# Fitting a nanobody to ribosomal protein bS6

An exposed β-sheet is an awkward surface to grip. Greasy and charged side chains lie side by side, so a binder has to cover the first kind without burying the second unpaired. That is the problem posed by this site on small ribosomal subunit protein bS6 from Bacillota.

Target sequence: MNKYEVMFIAKPLEEAEVDPIVELVSNLLTKNGCTIEKVDRWGKRHLAYPVKKQADGYYVLINFEGEPDVIKEIDRVIKIHDTILKHLIVKIDE

Starting nanobody: EVQLVESGGGLVKPGGSLRLSCAASGFTISSYTMAWFRQAPGKEREFVSAIRRNGGTYYADSVKGRFTISRDNAKNSLYLQMNSLRAEDTAVYYCAAGGLSFLSDDGTFFAVWGQGTLVTVSS

Co-folded model of the target and the binder:
């Protein structure tokens, strides 16, 4: 088990419309045997650059633990969702 | 309300020193990667320094050995000690908060930004 962090930027939707996106990512993690430590919804923020023609994004940070061998699948599934503008999964070294 | 407020900027002669402060409210800075960025007039915003949750520090090559990032978790504040200042350090300096390991050069994964504090280094 390693500690990981994922930040994803969703389309700048209202809270009710973001809820299922957060749930989708959270369920993806738990289905792959991960344990979620923290979910931080940072909300709508103005992007430094447009991403997929959006000037704003909804920022979510999730801290989780999981096995290294599921990270590529998690990354792949997040990447194909059109409501997620950008994401990054990083292993926490310490 | 989540907020970052920078202070400590001003006018200083080349070779001088300044200490920038960034007060955070609405979140605990020790739980996130904290960073300083700067933007000179007519230039792109650039990375200056970061400190991770575990205390690990990072610096742009242009400031290594001259600048020191630190934090005071009890005061929920981030600092940048700037020594041996040069004219090219003139910029608006921004405090930012993001994920633990997001050390992006353009700040895309830093979700919270301050308003900036101006540092002018002039002979």
């Amino acid at each position: 088990m390693n500690k990981y962090e994922v930040m994803f930027i969703a389309k700048p939707l209202e809270e009710a419309e973001v809820d299922p996106i957060v749930e989708l990512v959270s369920n993806l993690l738990t289905k792959n045997g991960c344990t979620i430590e923290k979910v931080d919804r940072w909300g709508k923020r103005h992007l430094a650059y447009p991403v997929k023609k959006q000037a704003d994004g909804y920022y979510v940070l999730i801290n989780f633990e999981g096995e290294p061998d599921v990270i590529k699948e998690i990354d792949r599934v997040i990447k194909i969702h059109d409501t997620i503008l950008k994401h990054l999964i990083v292993k926490i070294d310490e | 309300e989540v907020q970052l407020v920078e202070s400590g900027g001003g006018l200083v002669k080349p070779g001088g020193s300044l200490r920038l402060s960034c007060a955070a409210s609405g979140f605990t800075i020790s739980s996130y990667t904290m960073a300083w960025f700067r933007q000179a007039p007519g230039k792109e915003r650039e990375f200056v320094s970061a400190i991770r949750r575990n205390g690990g520090t990072y610096y742009a090559d242009s400031v290594k050995g001259r600048f020191t990032i630190s934090r005071d978790n009890a005061k929920n504040s981030l600092y940048l000690q700037m020594n041996s200042l040069r004219a090219e350090d003139t910029a608006v300096y921004y405090c930012a908060a993001g994920g633990l390991s997001f050390l992006s050069d353009d700040g895309t994964f830093f979700a919270v930004w301050g308003q900036g504090t101006l540092v002018t280094v002039s002979s």

All structures and binding outcomes here come from computation, not experiment. Residues are numbered sequentially along each chain, without an antibody numbering scheme. Each variant makes one swap in the reference, the best design so far, and is compared with it.

## R53Y

Q: The starting nanobody has no reliable placement on the target, so its contacts are unknown. What does tyrosine do in place of R53 in CDR2?

A: It scores below the reference. The placement stays uncertain, leaving no contacts to explain why.

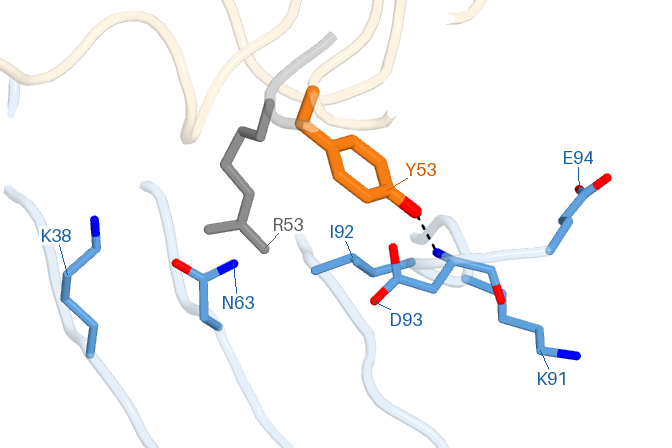
R53Y near target K38, D93 and E94, with the old side chain gray, the new one orange and target residues blue. These views use one predicted model apiece and draw its polar contacts as dashes; a bond that most other predictions lack is treated as absent in the text.

## G99N

Q: What if G99 in CDR3, also without known partners, becomes asparagine?

A: The swap is predicted to weaken binding, and the complex remains unsettled. The loop may need glycine's flexibility.

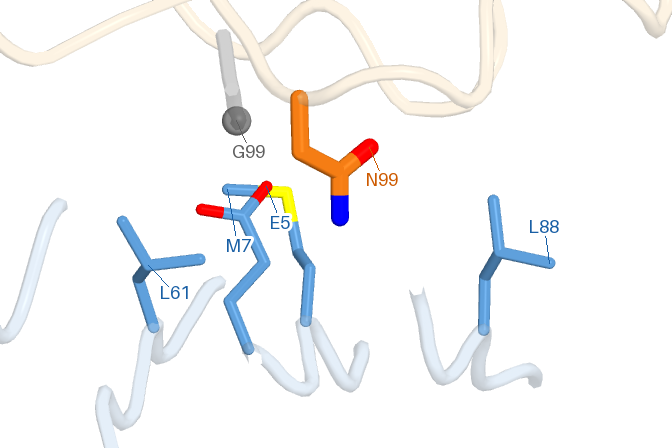
G99N with target E5, M7, L61 and L88.

## F102L

Q: Does trading CDR3's F102, whose contacts are undefined, for leucine matter?

A: The prediction is about level, so the reference stays. L102 finds no consistent partner on the target.

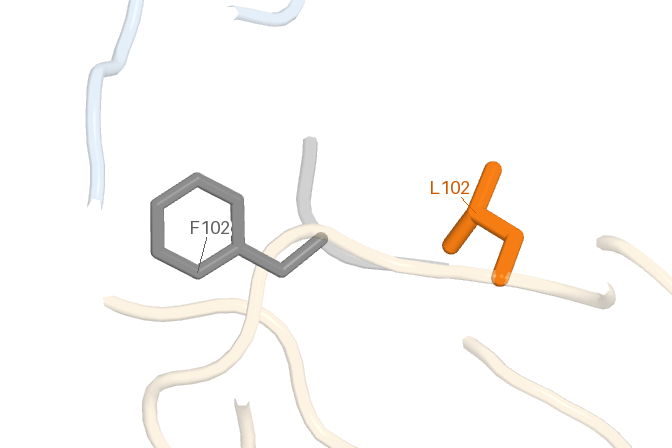
F102L in an overlay, with no target residue close enough to draw.

## R52S

Q: R52 in CDR2 has no assignable contacts either. How does a small, neutral serine fare?

A: It comes out behind in the prediction, with no dependable structure to suggest a reason.

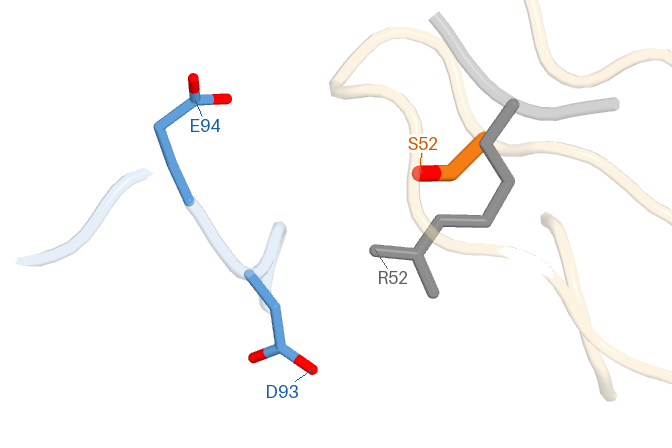
R52S with target D93 and E94.

## T108I

Q: What happens when CDR3's T108, likewise unplaced, becomes the fully nonpolar isoleucine?

A: The variant scores above the reference and replaces it. A defined complex emerges, with I108 against target I9, Y49 and K86 and its backbone hydrogen-bonded to target Y59. The extra hydrocarbon probably anchors the loop on this largely greasy patch.

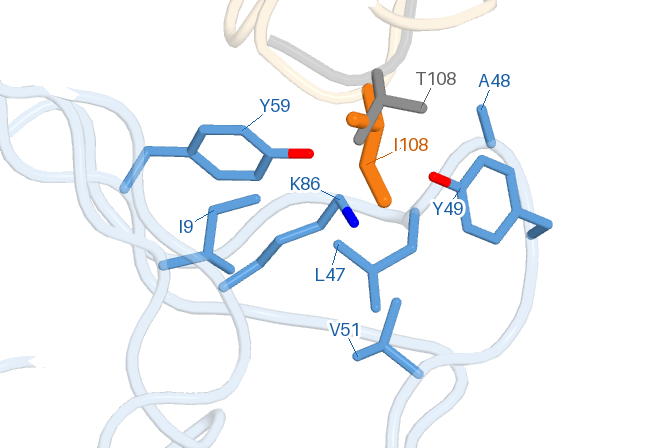
T108I among target I9, Y49, Y59 and K86.

## G98V

Q: G98 in CDR3 grazes target M7. What does valine do here?

A: Predicted binding weakens, and the placement becomes unreliable. A branched side chain may distort the base of the loop.

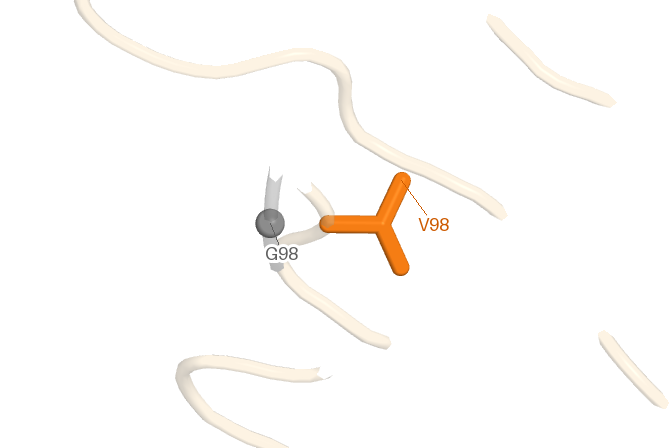
G98V in an overlay, with no target residue within drawing range.

## F110A

Q: CDR3's F110 only brushes target Y59. What if it shrinks to alanine?

A: The two score about the same, and F110 is retained. A110 brushes Y59 too, suggesting that the ring adds little.

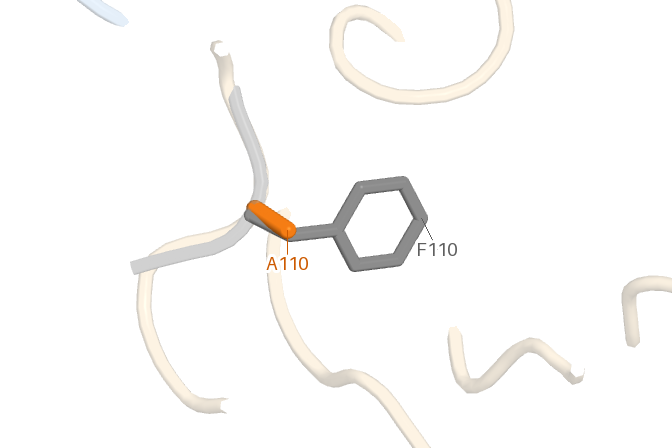
F110A, with no target residue near enough to show.

## I108D

Q: Binder I108 rests on target I9, Y49 and K86, with a backbone bond to Y59. How does aspartate compare?

A: It scores below the reference and leaves no trustworthy complex. Although an acid could pair with K86, burying charge in this patch probably costs too much.

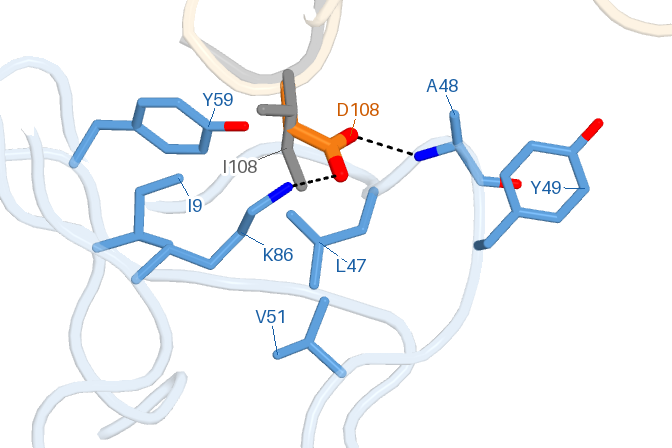
I108D with target I9, Y49, Y59 and K86.

## L103A

Q: L103 in CDR3 makes no lasting target contact. What follows from trimming it to alanine?

A: The variant comes out ahead in the prediction and becomes the reference. A103 has no steady partner either, but binder L100 now lies against target E5. The benefit may be indirect, through the way the loop settles.

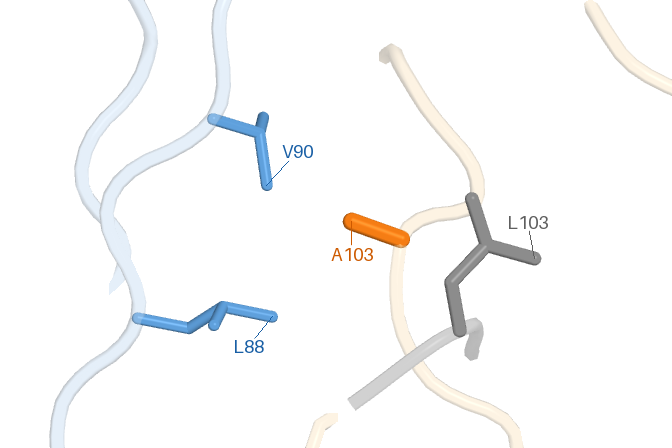
L103A in an overlay with target L88 and V90.

## F109T

Q: CDR3's F109 covers target M7, K86, H87 and L88. What does threonine do there?

A: It is predicted to weaken binding. T109 keeps only M7. Binder R53 gains a salt bridge to target E94 and binder I108 meets target I9, but these apparently cannot repay the loss of the ring.

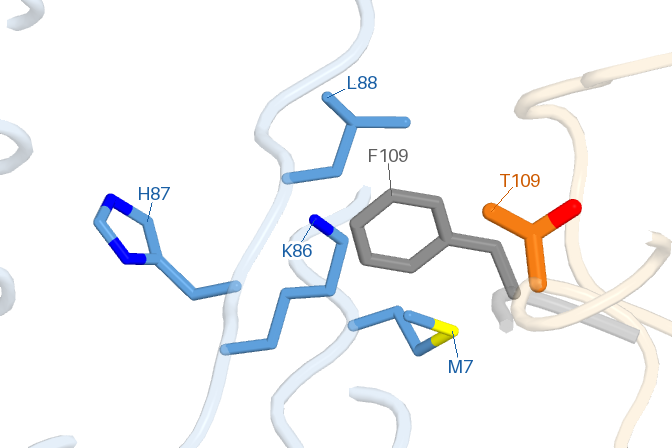
F109T with target M7, K86, H87 and L88.

## G99K

Q: Binder G99 now skims target E5 and M7. What if it becomes lysine?

A: The variant scores below the reference. Yet K99 forms a salt bridge with target D40 and lies on W42 and L61, while binder S101 gains a backbone hydrogen bond to target E5 and binder F102 meets target V90. These gains leave the result unexplained; as with asparagine, losing glycine may strain the loop.

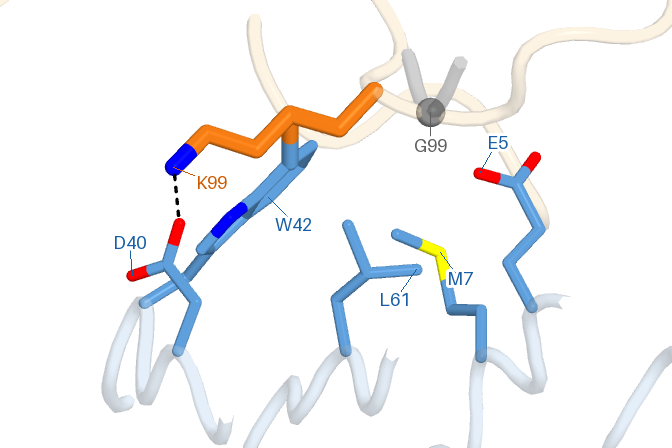
G99K with target E5, M7, D40, W42 and L61.

## F109V

Q: How does nonpolar valine fare in place of binder F109, over target M7, K86, H87 and L88?

A: It falls far behind in the prediction, with no reliable placement. Being greasy is evidently insufficient, and valine is probably too short to span the patch.

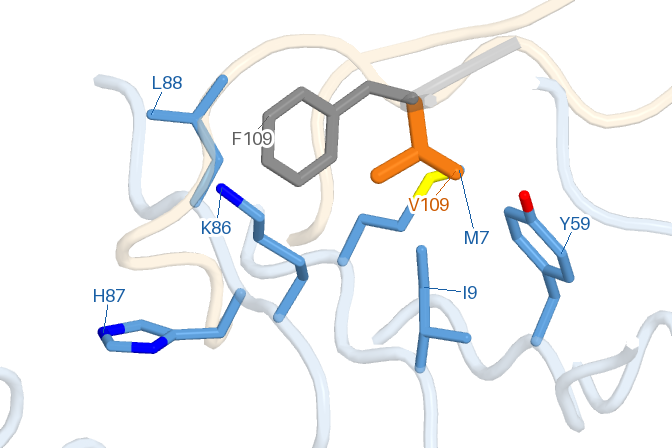
F109V in an overlay with target M7, I9, K86, H87 and L88.

## F109E

Q: Binder F109's partners include the positively charged target K86. What does glutamate do in its place?

A: Binding is predicted to weaken, and the complex becomes uncertain. A carboxylate likely suits target M7 and L88 poorly.

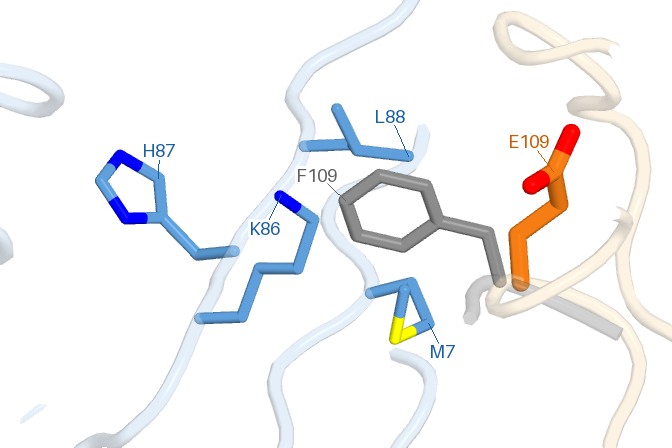
F109E with target M7, K86, H87 and L88.

## I108W

Q: Binder I108 now contacts target L47, Y49, V51 and K86, keeping its backbone bond to Y59. What if it grows into tryptophan?

A: This scores far below the reference. No dependable arrangement is found, perhaps because the large indole is hard to seat.

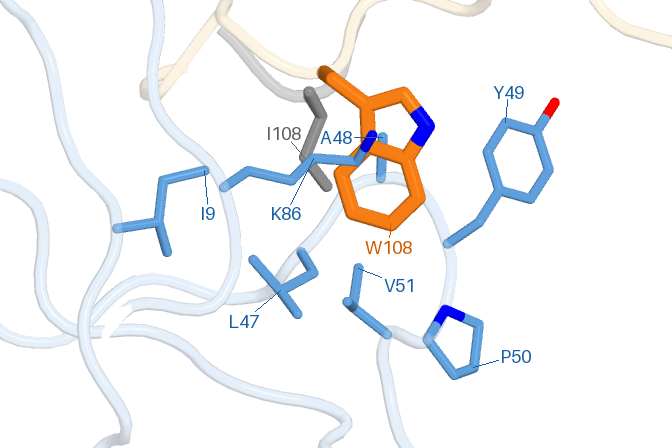
I108W with target L47, Y49, V51 and K86.

## F109S

Q: What about serine in place of binder F109, against target M7, K86, H87 and L88?

A: The prediction puts it behind. S109 only grazes M7 and L88, presumably leaving much of that nonpolar surface uncovered.

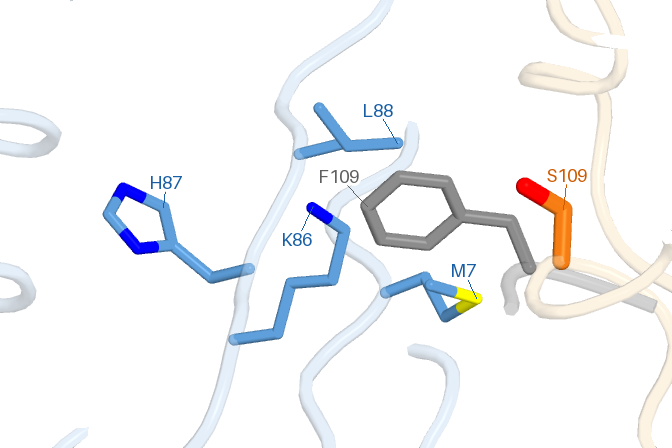
F109S with target M7, K86, H87 and L88.

## G56R

Q: G56 in CDR2 has no regular partner on the target. What does arginine change?

A: The swap is predicted to strengthen binding and is carried forward. R56 forms a salt bridge with target D93, so a long, positive side chain seems to suit the target's acidic tail.

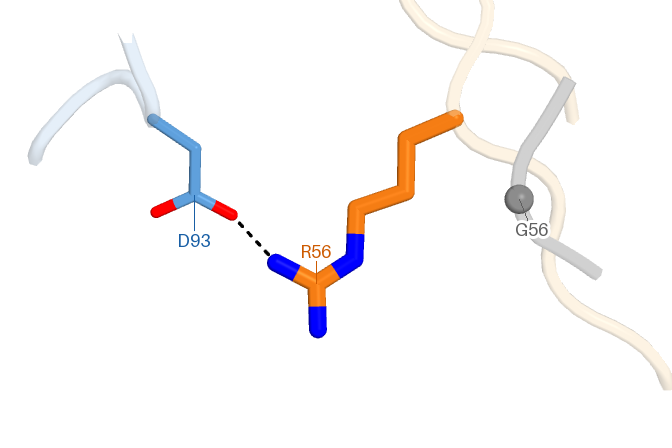
G56R with target D93.

## I108W alongside R56

Q: In this reference, binder I108 touches target Y49 and K86 and bonds to Y59 through its backbone. How does tryptophan fare now?

A: Again it scores far below the reference. This time W108 keeps those contacts and adds target I9, L47 and V51, while binder L100 reaches target L61. The contacts do not explain the drop, though fitting the bulky ring may carry a hidden cost.

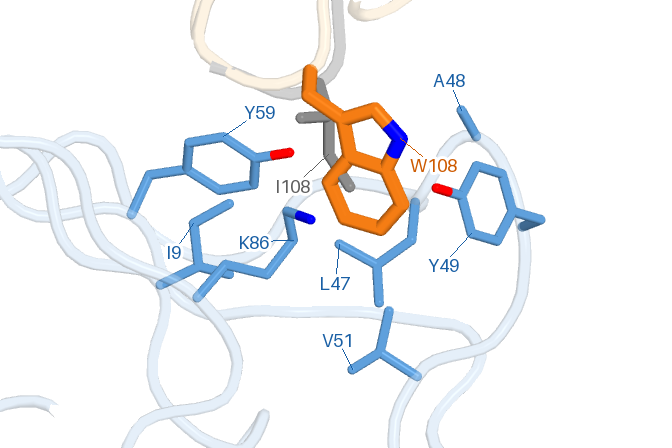
I108W with target I9, L47, Y49, V51, Y59 and K86.

## F109S alongside R56

Q: Binder F109 now spans target M7, I9, K86, H87 and L88. What does serine do in this setting?

A: Predicted binding weakens. S109 merely brushes M7 and L88. Binder L100 gains a backbone hydrogen bond to target E5 and binder S101 meets target V90, apparently too little to replace the ring.

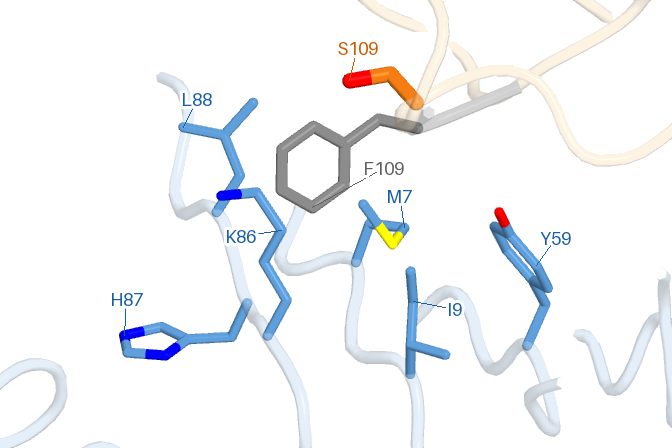
F109S with target M7, I9, K86, H87 and L88.

## D106E

Q: CDR3's D106 leans on target Y49 and hydrogen-bonds to it. What if it lengthens to glutamate?

A: The variant comes out ahead in the prediction and becomes the reference. E106 loses the hydrogen bond and only skims target A48 and Y49. Elsewhere, binder R53 gains a salt bridge to target E37 and binder L100 settles on target L61, so the benefit may come from a shift in the overall fit.

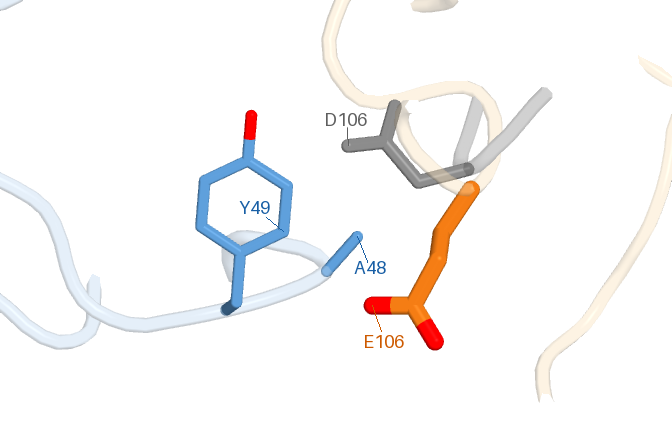
D106E with target A48 and Y49.

## The design with G56R, L103A, D106E and T108I

The best design carries these swaps and scores far above the start, with moderate confidence in its modelled interface.

Final sequence: EVQLVESGGGLVKPGGSLRLSCAASGFTISSYTMAWFRQAPGKEREFVSAIRRNGRTYYADSVKGRFTISRDNAKNSLYLQMNSLRAEDTAVYYCAAGGLSFASDEGIFFAVWGQGTLVTVSS

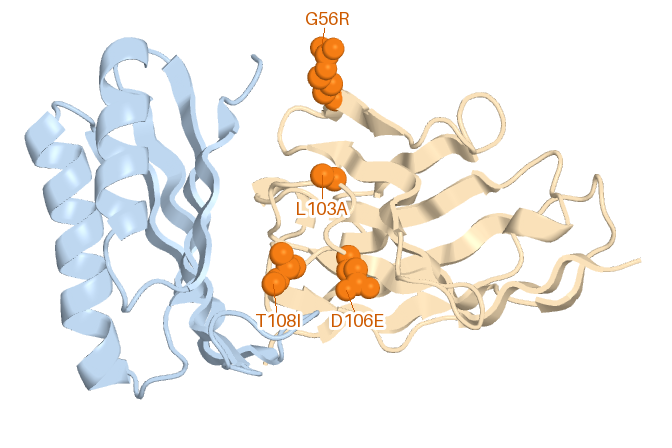
The whole final complex, with the target pale blue, the binder pale orange and side chains that differ from the start as orange spheres.

## What this target wants

The predictions favor a hydrophobic CDR3 with well-matched shapes. Isoleucine is the best residue tried at binder position 108, where it meets target L47, A48, Y49 and K86 and bonds to Y59 through its backbone. Position 109 favors phenylalanine, spread over target M7, I9, K86, H87 and L88.

Other modelled contacts are untested by swaps. Binder L100 covers target E5, V6, M7, L61, L88 and V90. Binder V2, F27, Y32, A111 and V112 surround target W42, and Y32 also hydrogen-bonds to target D40.

In CDR2, the predictions favor arginines near the target's acids. Binder R53 pairs with target E37, although the like charge of target K38 is close. Binder R56 pairs with target D93 when introduced, but in the final model the notable contact there is a hydrogen bond from binder N54 to the D93 backbone.

The predictions argue against small or acidic residues at binder position 109, aspartate or tryptophan at 108, and the replacements tried for R52, R53, G98 and G99. They also caution against chasing contacts, since a larger side chain can touch more of this target and still score lower.